# Fitting a nanobody to a DUF4258 domain-containing protein

The site on this DUF4258 domain-containing protein poses a mixed chemical problem. Across a helix, several strands and their loops, hydrophobic side chains lie among charged residues and backbone amides. A binder must cover the nonpolar surface while replacing the hydrogen bonds that the polar groups would otherwise make with water. All structures and binding outcomes here come from computation rather than experiment.

Target: MKIEFTDHAEDKFLILEEHNFLIDKETVIKTINEPDKTVAGRKGRLIAQKAIDEKHLLRVVYEIKNYRIIIVTFYPTRRSRHEDKI

Starting nanobody: QVQLQESGGGLVQPGGSLRLSCAASGRTVRRRYLSWFRQAPGKEREFVATALPNGAGTFYADSVQGRFTVSRDNAKNTVYLQMNSLKPEDTAVYYCAINKPGYSEEMDFYWGQGTQVTVSS

The two are predicted to dock like this:
């Protein structure tokens, strides 16, 4: 199964770096291959989640079409306060 | 190391049904893509169905949509393929696959040895 990035998803690497989040392609692919959790999103999309450090997880929004994983976008978010007590 | 053992193949008439099973050992399957592929004589191996990680859903090749159902039993480390309304075109060796860890844009798999399905009158 091939993993492909949309142009928007490719742009996210630079956008996040500008906001002091350095996320590489390998981290996104690891989230797809070994998610902690996967949930349904809107319009037939799926969201894979994986912890990336003590305070953050990565959310990867993707679709499956013609036996391909199409990464639409991704973003870091803070881990839940009741899950992530510091 | 992961070991995959397929079972349930055989000879069936057109319109019949079979249920394939694939037991995994050496690893839990909950967070994995559990997939079925098939290879007909003289053809390349092709995708059939997958059960997504964490029970998030299923995905099918167009040629089997509505006739085949993939499911998982995480407690038994097992994936199933229920095949209904079988056609001669479904004749193939069916392979179970579980994805490997990795960072490549091409997902890699552990493969079973395959089980023969023959649909013939």
């Amino acid at each position: 199964m091939k993993i492909e990035f949309t142009d928007h998803a490719e742009d996210k690497f630079l956008i996040l770096e500008e906001h002091n989040f350095l996320i590489d392609k390998e981290t996104v692919i690891k989230t797809i291959n070994e998610p902690d959790k996967t949930v349904a999103g809107r319009k037939g999309r799926l969201i894979a989640q994986k912890a990336i450090d003590e305070k953050h997880l990565l959310r990867v929004v993707y679709e499956i079409k013609n036996y391909r994983i199409i990464i639409v976008t991704f973003y870091p978010t803070r881990r839940s306060r009741h899950e992530d007590k510091i | 190391q992961v070991q995959l053992q397929e079972s349930g193949g055989g000879l069936v008439q057109p319109g019949g049904s079979l249920r394939l099973s694939c037991a995994a050992s050496g690893r839990t399957v909950r967070r994995r893509y559990l997939s079925w592929f098939r290879q007909a004589p003289g053809k390349e191996r092709e995708f059939v169905a997958t059960a997504l990680p964490n029970g998030a859903g299923t995905f099918y090749a167009d040629s089997v949509q509505g006739r085949f159902t993939v499911s998982r039993d995480n407690a038994k480390n097992t994936v199933y393929l229920q095949m209904n309304s079988l056609k001669p075109e479904d004749t193939a060796v069916y392979y179970c696959a579980i994805n490997k860890p990795g960072y490549s844009e091409e997902m890699d798999f552990y493969w079973g040895q395959g089980t023969q399905v023959t649909v013939s009158s």

Numbering is sequential along each chain, not by an antibody scheme. Every mutation is in the nanobody, and each mutant is built on and compared with the incumbent, the best design so far.

## 1. A56N

A56N, in CDR2, gives a predicted loss. Ala56 rests against target Thr38, whereas asparagine finds no steady partner. The neighbouring binder Asn54 also loses its hydrogen bonds to Thr38, though it gains one to the target's Asp36 backbone. A larger side chain may unsettle this turn.

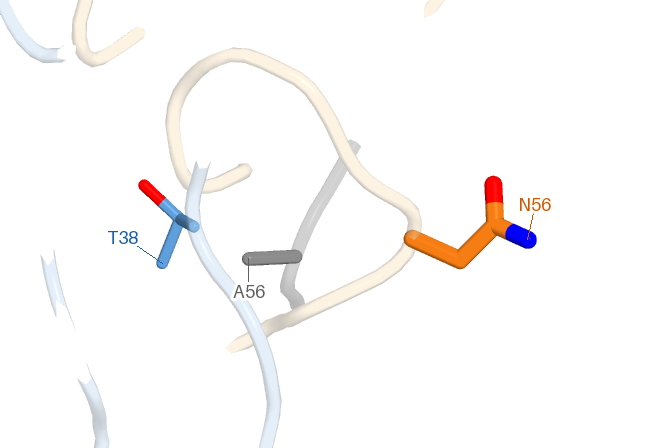
A56N beside target Thr38, with the old side chain gray, the new one orange and target residues blue. Throughout, dashed lines are the polar contacts of just the one model drawn; a bond that most other predictions lack is treated as absent in the text.

## 2. A56L and Y103F

With A56L and the CDR3 mutation Y103F, predicted affinity decreases. Leucine reaches target Val39 as well as Thr38, but binder Asn54 again stops hydrogen-bonding to Thr38. On the target helix, Phe103 keeps Glu26 and trades Lys30 for Ile29. Crowding at position 56 is plausible, but either mutation could be responsible.

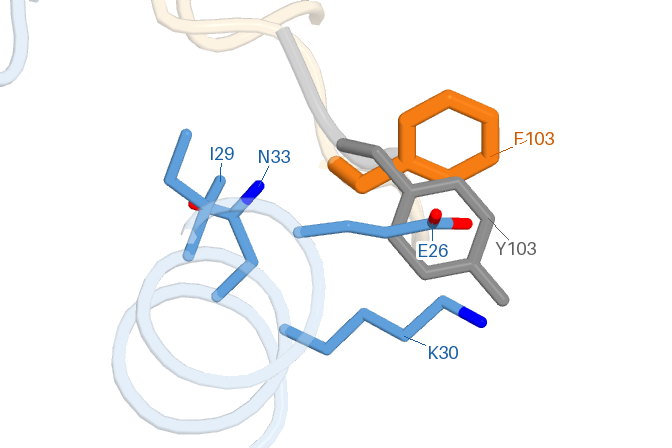
Y103F with target Glu26, Ile29, Lys30 and Asn33.

## 3. Y103P and S104P

Y103P with S104P is strongly disfavored by the calculation. Pro103 retains target Glu26 but loses Lys30, while position 104 only grazes the target before and after. Consecutive prolines remove amide hydrogens and restrict the backbone, which may keep CDR3 from following the helix.

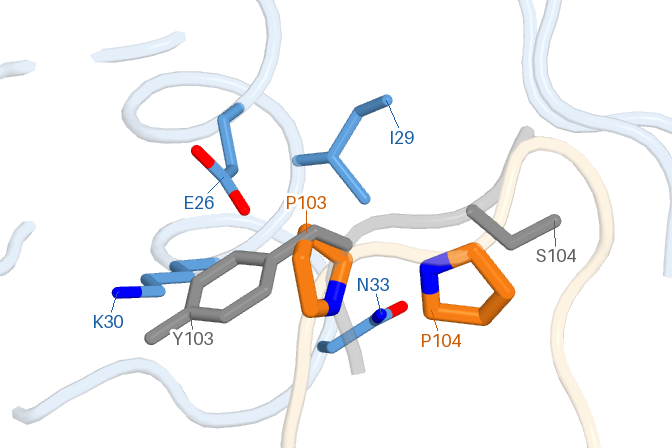
Y103P and S104P with target Glu26, Ile29, Lys30 and Asn33.

## 4. Y33H

Y33H, in CDR1, brings a large predicted loss. Tyr33 hydrogen-bonds to the backbone of target Ile32 and leans on Ile69. Histidine preserves the bond but not the nonpolar contact, and new contacts between binder Thr28 and target Glu34 do not compensate. The smaller, more polar ring probably fills this space poorly.

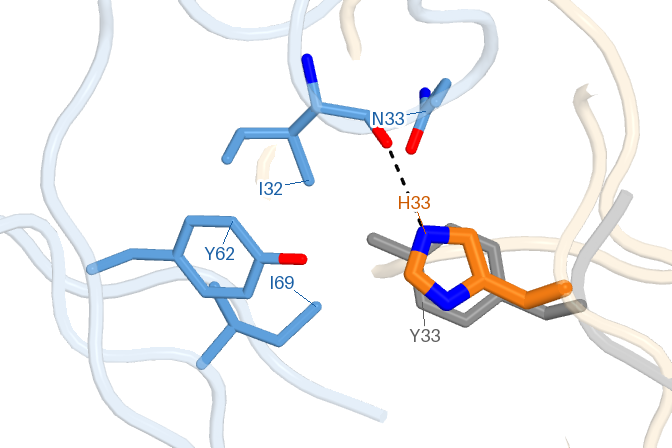
Y33H with target Ile32, Asn33, Tyr62 and Ile69.

## 5. E105Y

E105Y, in CDR3, leaves predicted affinity essentially unchanged, and the incumbent stays. The salt bridge to target Lys25 gives way to packing against Phe5, Lys25 and Ile29, while the backbone hydrogen bonding with target Ile3 persists. An exposed ion pair and an aromatic contact appear to be of similar worth here.

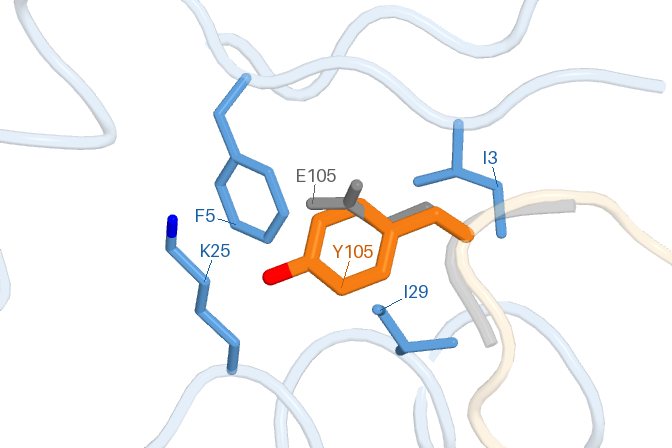
E105Y with target Ile3, Phe5, Lys25 and Ile29.

## 6. Y33P

For Y33P, predicted affinity decreases sharply. The calculation cannot place this mutant reliably on the target, so no new contacts can be assigned. Proline lacks the hydroxyl and the reach with which tyrosine engages target Ile32 and Ile69, and it may also distort the binder's backbone.

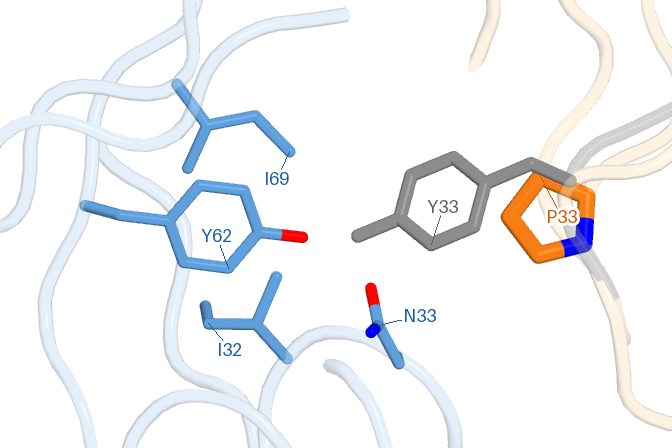
Y33P, laid onto the earlier design's pose, with target Ile32, Asn33, Tyr62 and Ile69.

## 7. Y33I and E106D

Combining Y33I with E106D in CDR3 produces a large predicted loss. Again the binding arrangement is uncertain. Isoleucine cannot offer a side-chain hydrogen bond to target Ile32, and aspartate shortens the residue that lay against target Lys2. Earlier results cast suspicion on position 33, but the effects are not separated.

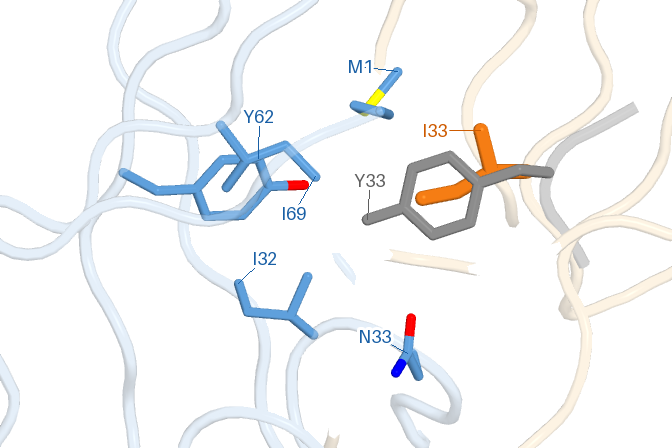
Y33I with target Met1, Ile32, Asn33, Tyr62 and Ile69.

## 8. A56G

A56G yields a predicted gain and becomes the incumbent. Glycine only brushes target Thr38, Val39 and Ala40, but the whole nanobody shifts. Binder Tyr33 moves its packing from target Ile69 to Ile32, and framework Phe37 and Arg45 meet target Met1 and Tyr67, respectively. Binder Phe47 leaves Tyr67, and binder Arg31 gives up its salt bridge to target Asp36.

Since both larger residues tried at position 56 accompanied predicted losses, glycine's small size or backbone freedom probably lets the nanobody seat better.

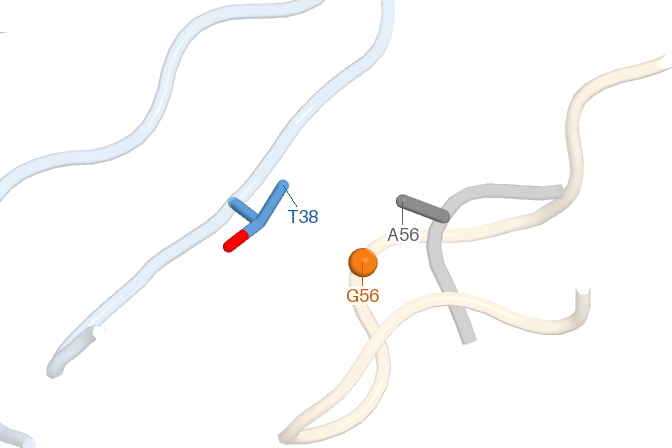
A56G beside target Thr38.

## 9. G102W

The calculation strongly disfavors G102W, in CDR3. The Gly102 backbone hydrogen-bonds to target Asn33 and Glu34, and tryptophan keeps only the link to Asn33. Binder Asn99 and Lys100 add bonds to Asn33, while binder Arg45 loses target Tyr67. The indole adds no packing of its own, suggesting that this close approach suits a minimal residue.

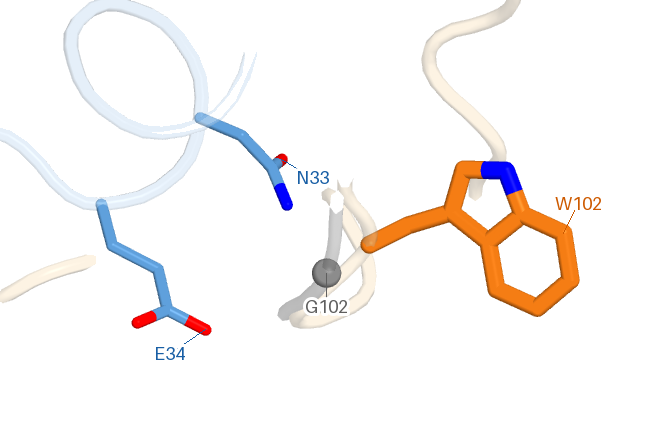
G102W with target Asn33 and Glu34.

## 10. Y103T and E106Y

With Y103T and E106Y, predicted affinity increases, and both pass into the new incumbent. Threonine maintains tyrosine's contacts with target Glu26 and Lys30. Glu106 only skimmed the target in the shifted pose, whereas Tyr106 lies against Lys2 and hydrogen-bonds through its backbone to target Asn33. The contacts point toward position 106, although this mutant cannot divide the credit.

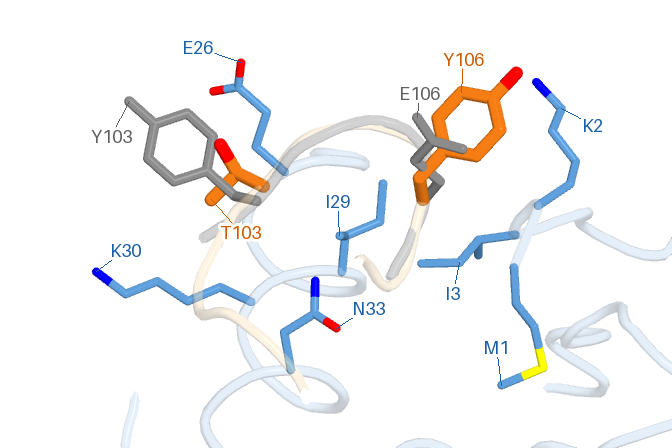
Y103T and E106Y with target Met1, Lys2, Ile3, Glu26, Ile29, Lys30 and Asn33.

## 11. Y106N

Y106N causes a large predicted loss. Asparagine scarcely reaches target Met1 and Lys2, and the backbone bond to Asn33 disappears. Elsewhere, binder Tyr33 loses its packing against target Ile32 and its bond to Tyr62. Binder Arg31 and Arg32 form salt bridges to target Asp36 and Glu34, but Arg31 also nears the like-charged target Lys50. A short polar residue seems unable to hold this part of CDR3 in place.

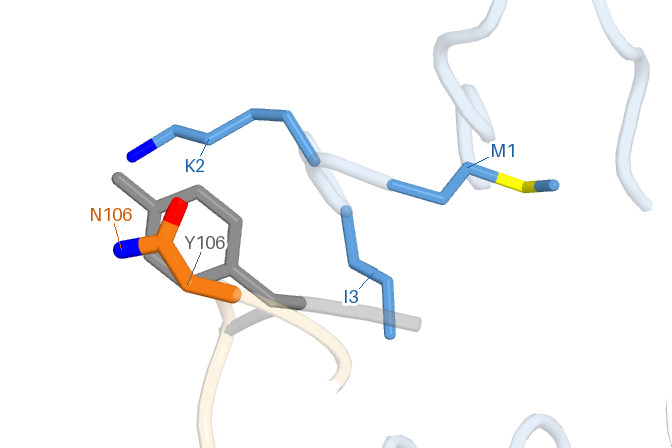
Y106N with target Met1, Lys2 and Ile3.

## 12. Y106M

Y106M is about neutral in the calculation, so Tyr106 is retained. Methionine covers target Met1 and Lys2 and preserves the backbone bond to Asn33. Set beside asparagine and the loosely engaged glutamate, this suggests that the position needs ample nonpolar surface against the lysine's methylene chain, with aromaticity optional.

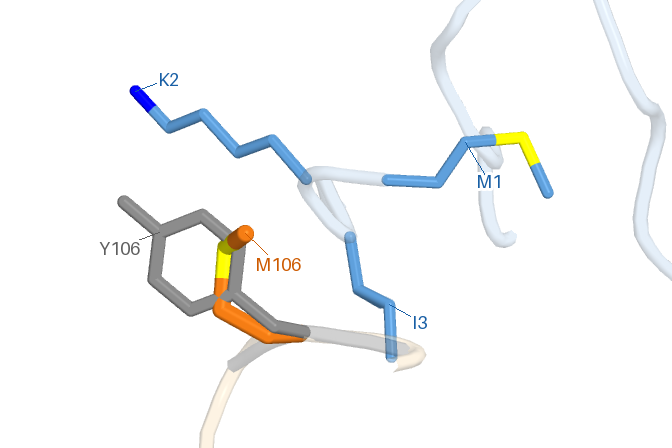
Y106M with target Met1, Lys2 and Ile3.

## 13. M107I

Predicted affinity decreases with M107I, in CDR3. Isoleucine keeps methionine's backbone pairing with target Met1 and its contact with Ile69, and adds Asn33. However, binder Tyr33 moves from packing against target Ile32 toward Pro35 and Thr38, and binder Pro53 and Asn54 lose hold of Pro35. The branched side chain may fit less readily, displacing the other loops.

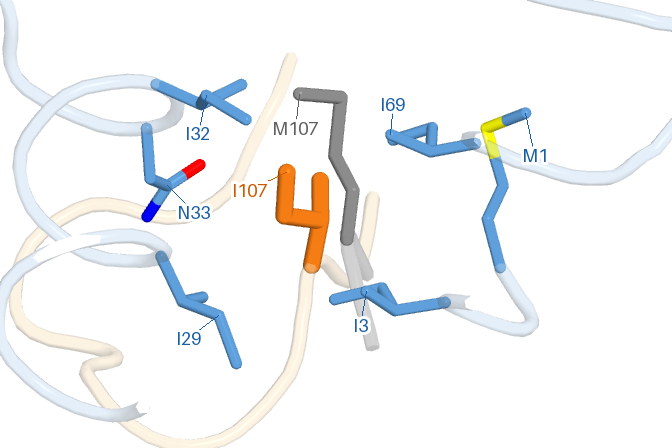
M107I with target Met1, Ile3, Ile29, Ile32, Asn33 and Ile69.

## 14. F59L

F59L, in CDR2, is disfavored by the calculation. Phenylalanine spans target Gly44, Leu46 and Ile64, while leucine misses Leu46. Binder Phe47 also loses its backbone pairing with target Asn66, and Tyr33 its packing against target Ile32. This hydrophobic patch appears to need the breadth of the ring.

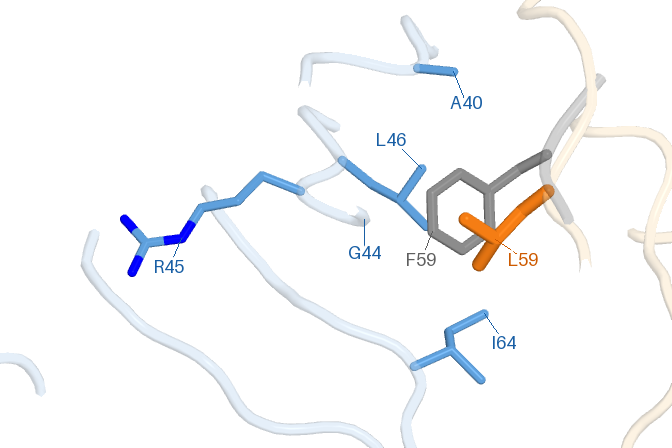
F59L with target Ala40, Gly44, Arg45, Leu46 and Ile64.

## 15. M107Y

A large predicted loss follows M107Y. Tyrosine keeps the backbone pairing with target Met1 and the contact with Ile69, and adds packing against Met1, Ile3, Ile32 and Asn33. These richer contacts do not explain the result. As with isoleucine, a less pliable side chain may be strained where methionine adapts.

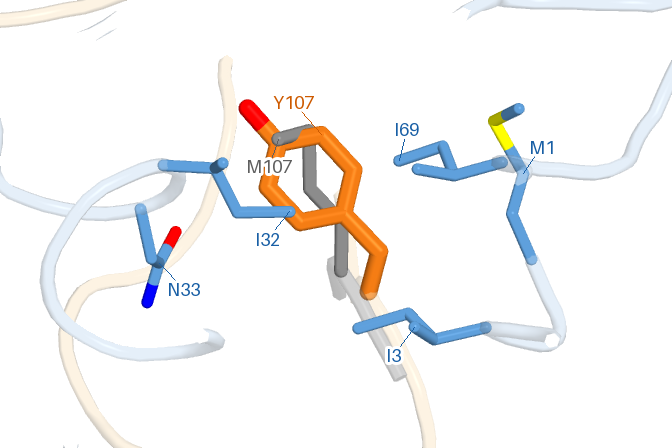
M107Y with target Met1, Ile3, Ile32, Asn33 and Ile69.

## 16. Y33F and N54K

Y33F together with N54K sharply lowers predicted affinity. Lacking the hydroxyl, Phe33 makes no hydrogen bond to target Ile32 or Tyr62 and settles against Thr38. Lys54 gives up asparagine's bonds to the backbone of target Pro35 and Asp36, and forms no salt bridge with that aspartate. Either loss of polar anchoring could account for the result.

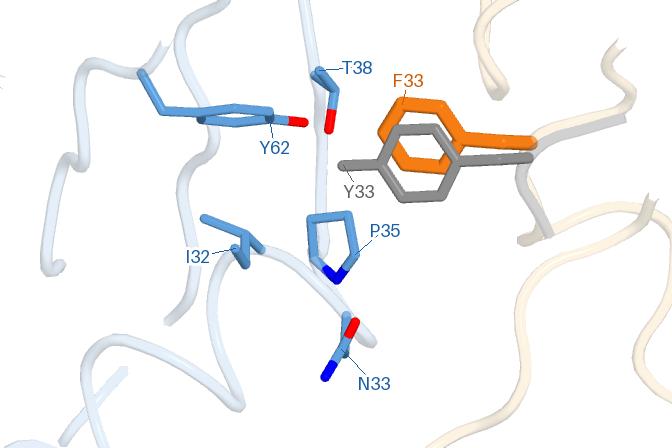
Y33F with target Ile32, Asn33, Pro35, Thr38 and Tyr62.

## 17. F59G and M107H

The calculation strongly disfavors F59G paired with M107H. Glycine leaves target Gly44 and Ile64 and makes only glancing contact with Leu46. His107 keeps the Met1 backbone pairing and the Ile69 contact, adding packing against target Met1 and Ile3 and a hydrogen bond to Asn33. Earlier single mutations at both positions gave predicted losses, so both may contribute.

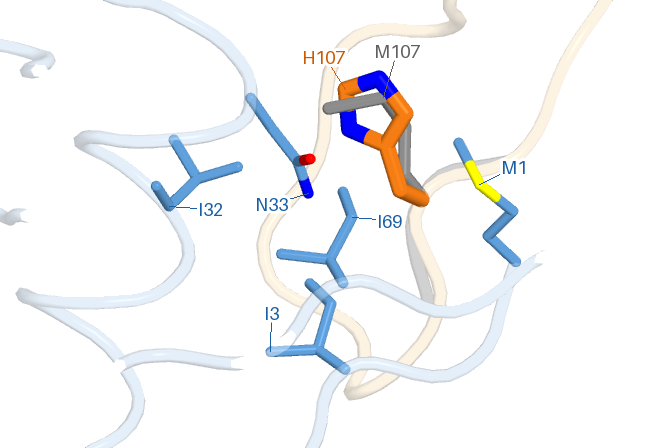
M107H with target Met1, Ile3, Ile32, Asn33 and Ile69.

## The resulting design

The best design overall is mutant 10, carrying A56G, Y103T and E106Y. It shows a large predicted gain over the starting nanobody, and its interface is modelled with confidence.

Final sequence: QVQLQESGGGLVQPGGSLRLSCAASGRTVRRRYLSWFRQAPGKEREFVATALPNGGGTFYADSVQGRFTVSRDNAKNTVYLQMNSLKPEDTAVYYCAINKPGTSEYMDFYWGQGTQVTVSS

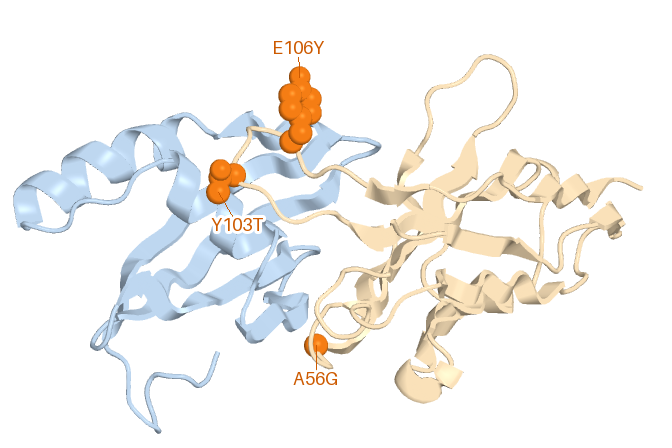
The final complex, with the target pale blue, the binder pale orange and the side chains changed from the start as orange spheres.

## What this target wants

The predictions favor a binder that hydrogen-bonds to the target's backbone and covers the nonpolar surface nearby. Binder Tyr33 does both at target Ile32 and also bonds to Tyr62, and no replacement tried matches it. In CDR2, the calculation prefers a broad ring at 59 over target Leu46 and Ile64, and glycine at 56. Asn54 ties this loop to the backbone of target Pro35 and Asp36, though it is never mutated alone.

In CDR3, the favored residues are glycine at 102 beside target Asn33 and Glu34, tyrosine or methionine at 106 against Lys2, and flexible methionine at 107 against Ile69. The backbones of binder residues 105 and 107 pair with target Ile3 and Met1. Threonine suffices at 103, and position 105 accepted glutamate or tyrosine in the starting design. Framework Phe37, Arg45 and Trp111, left unvaried, surround target Tyr67.

The predictions argue against bulk at 56 or 102, paired prolines at 103 and 104, a smaller residue at 59, a short polar one at 106, and branching or rings at 107. Extra contacts and salt bridges appear to count for little when they come at the expense of overall fit.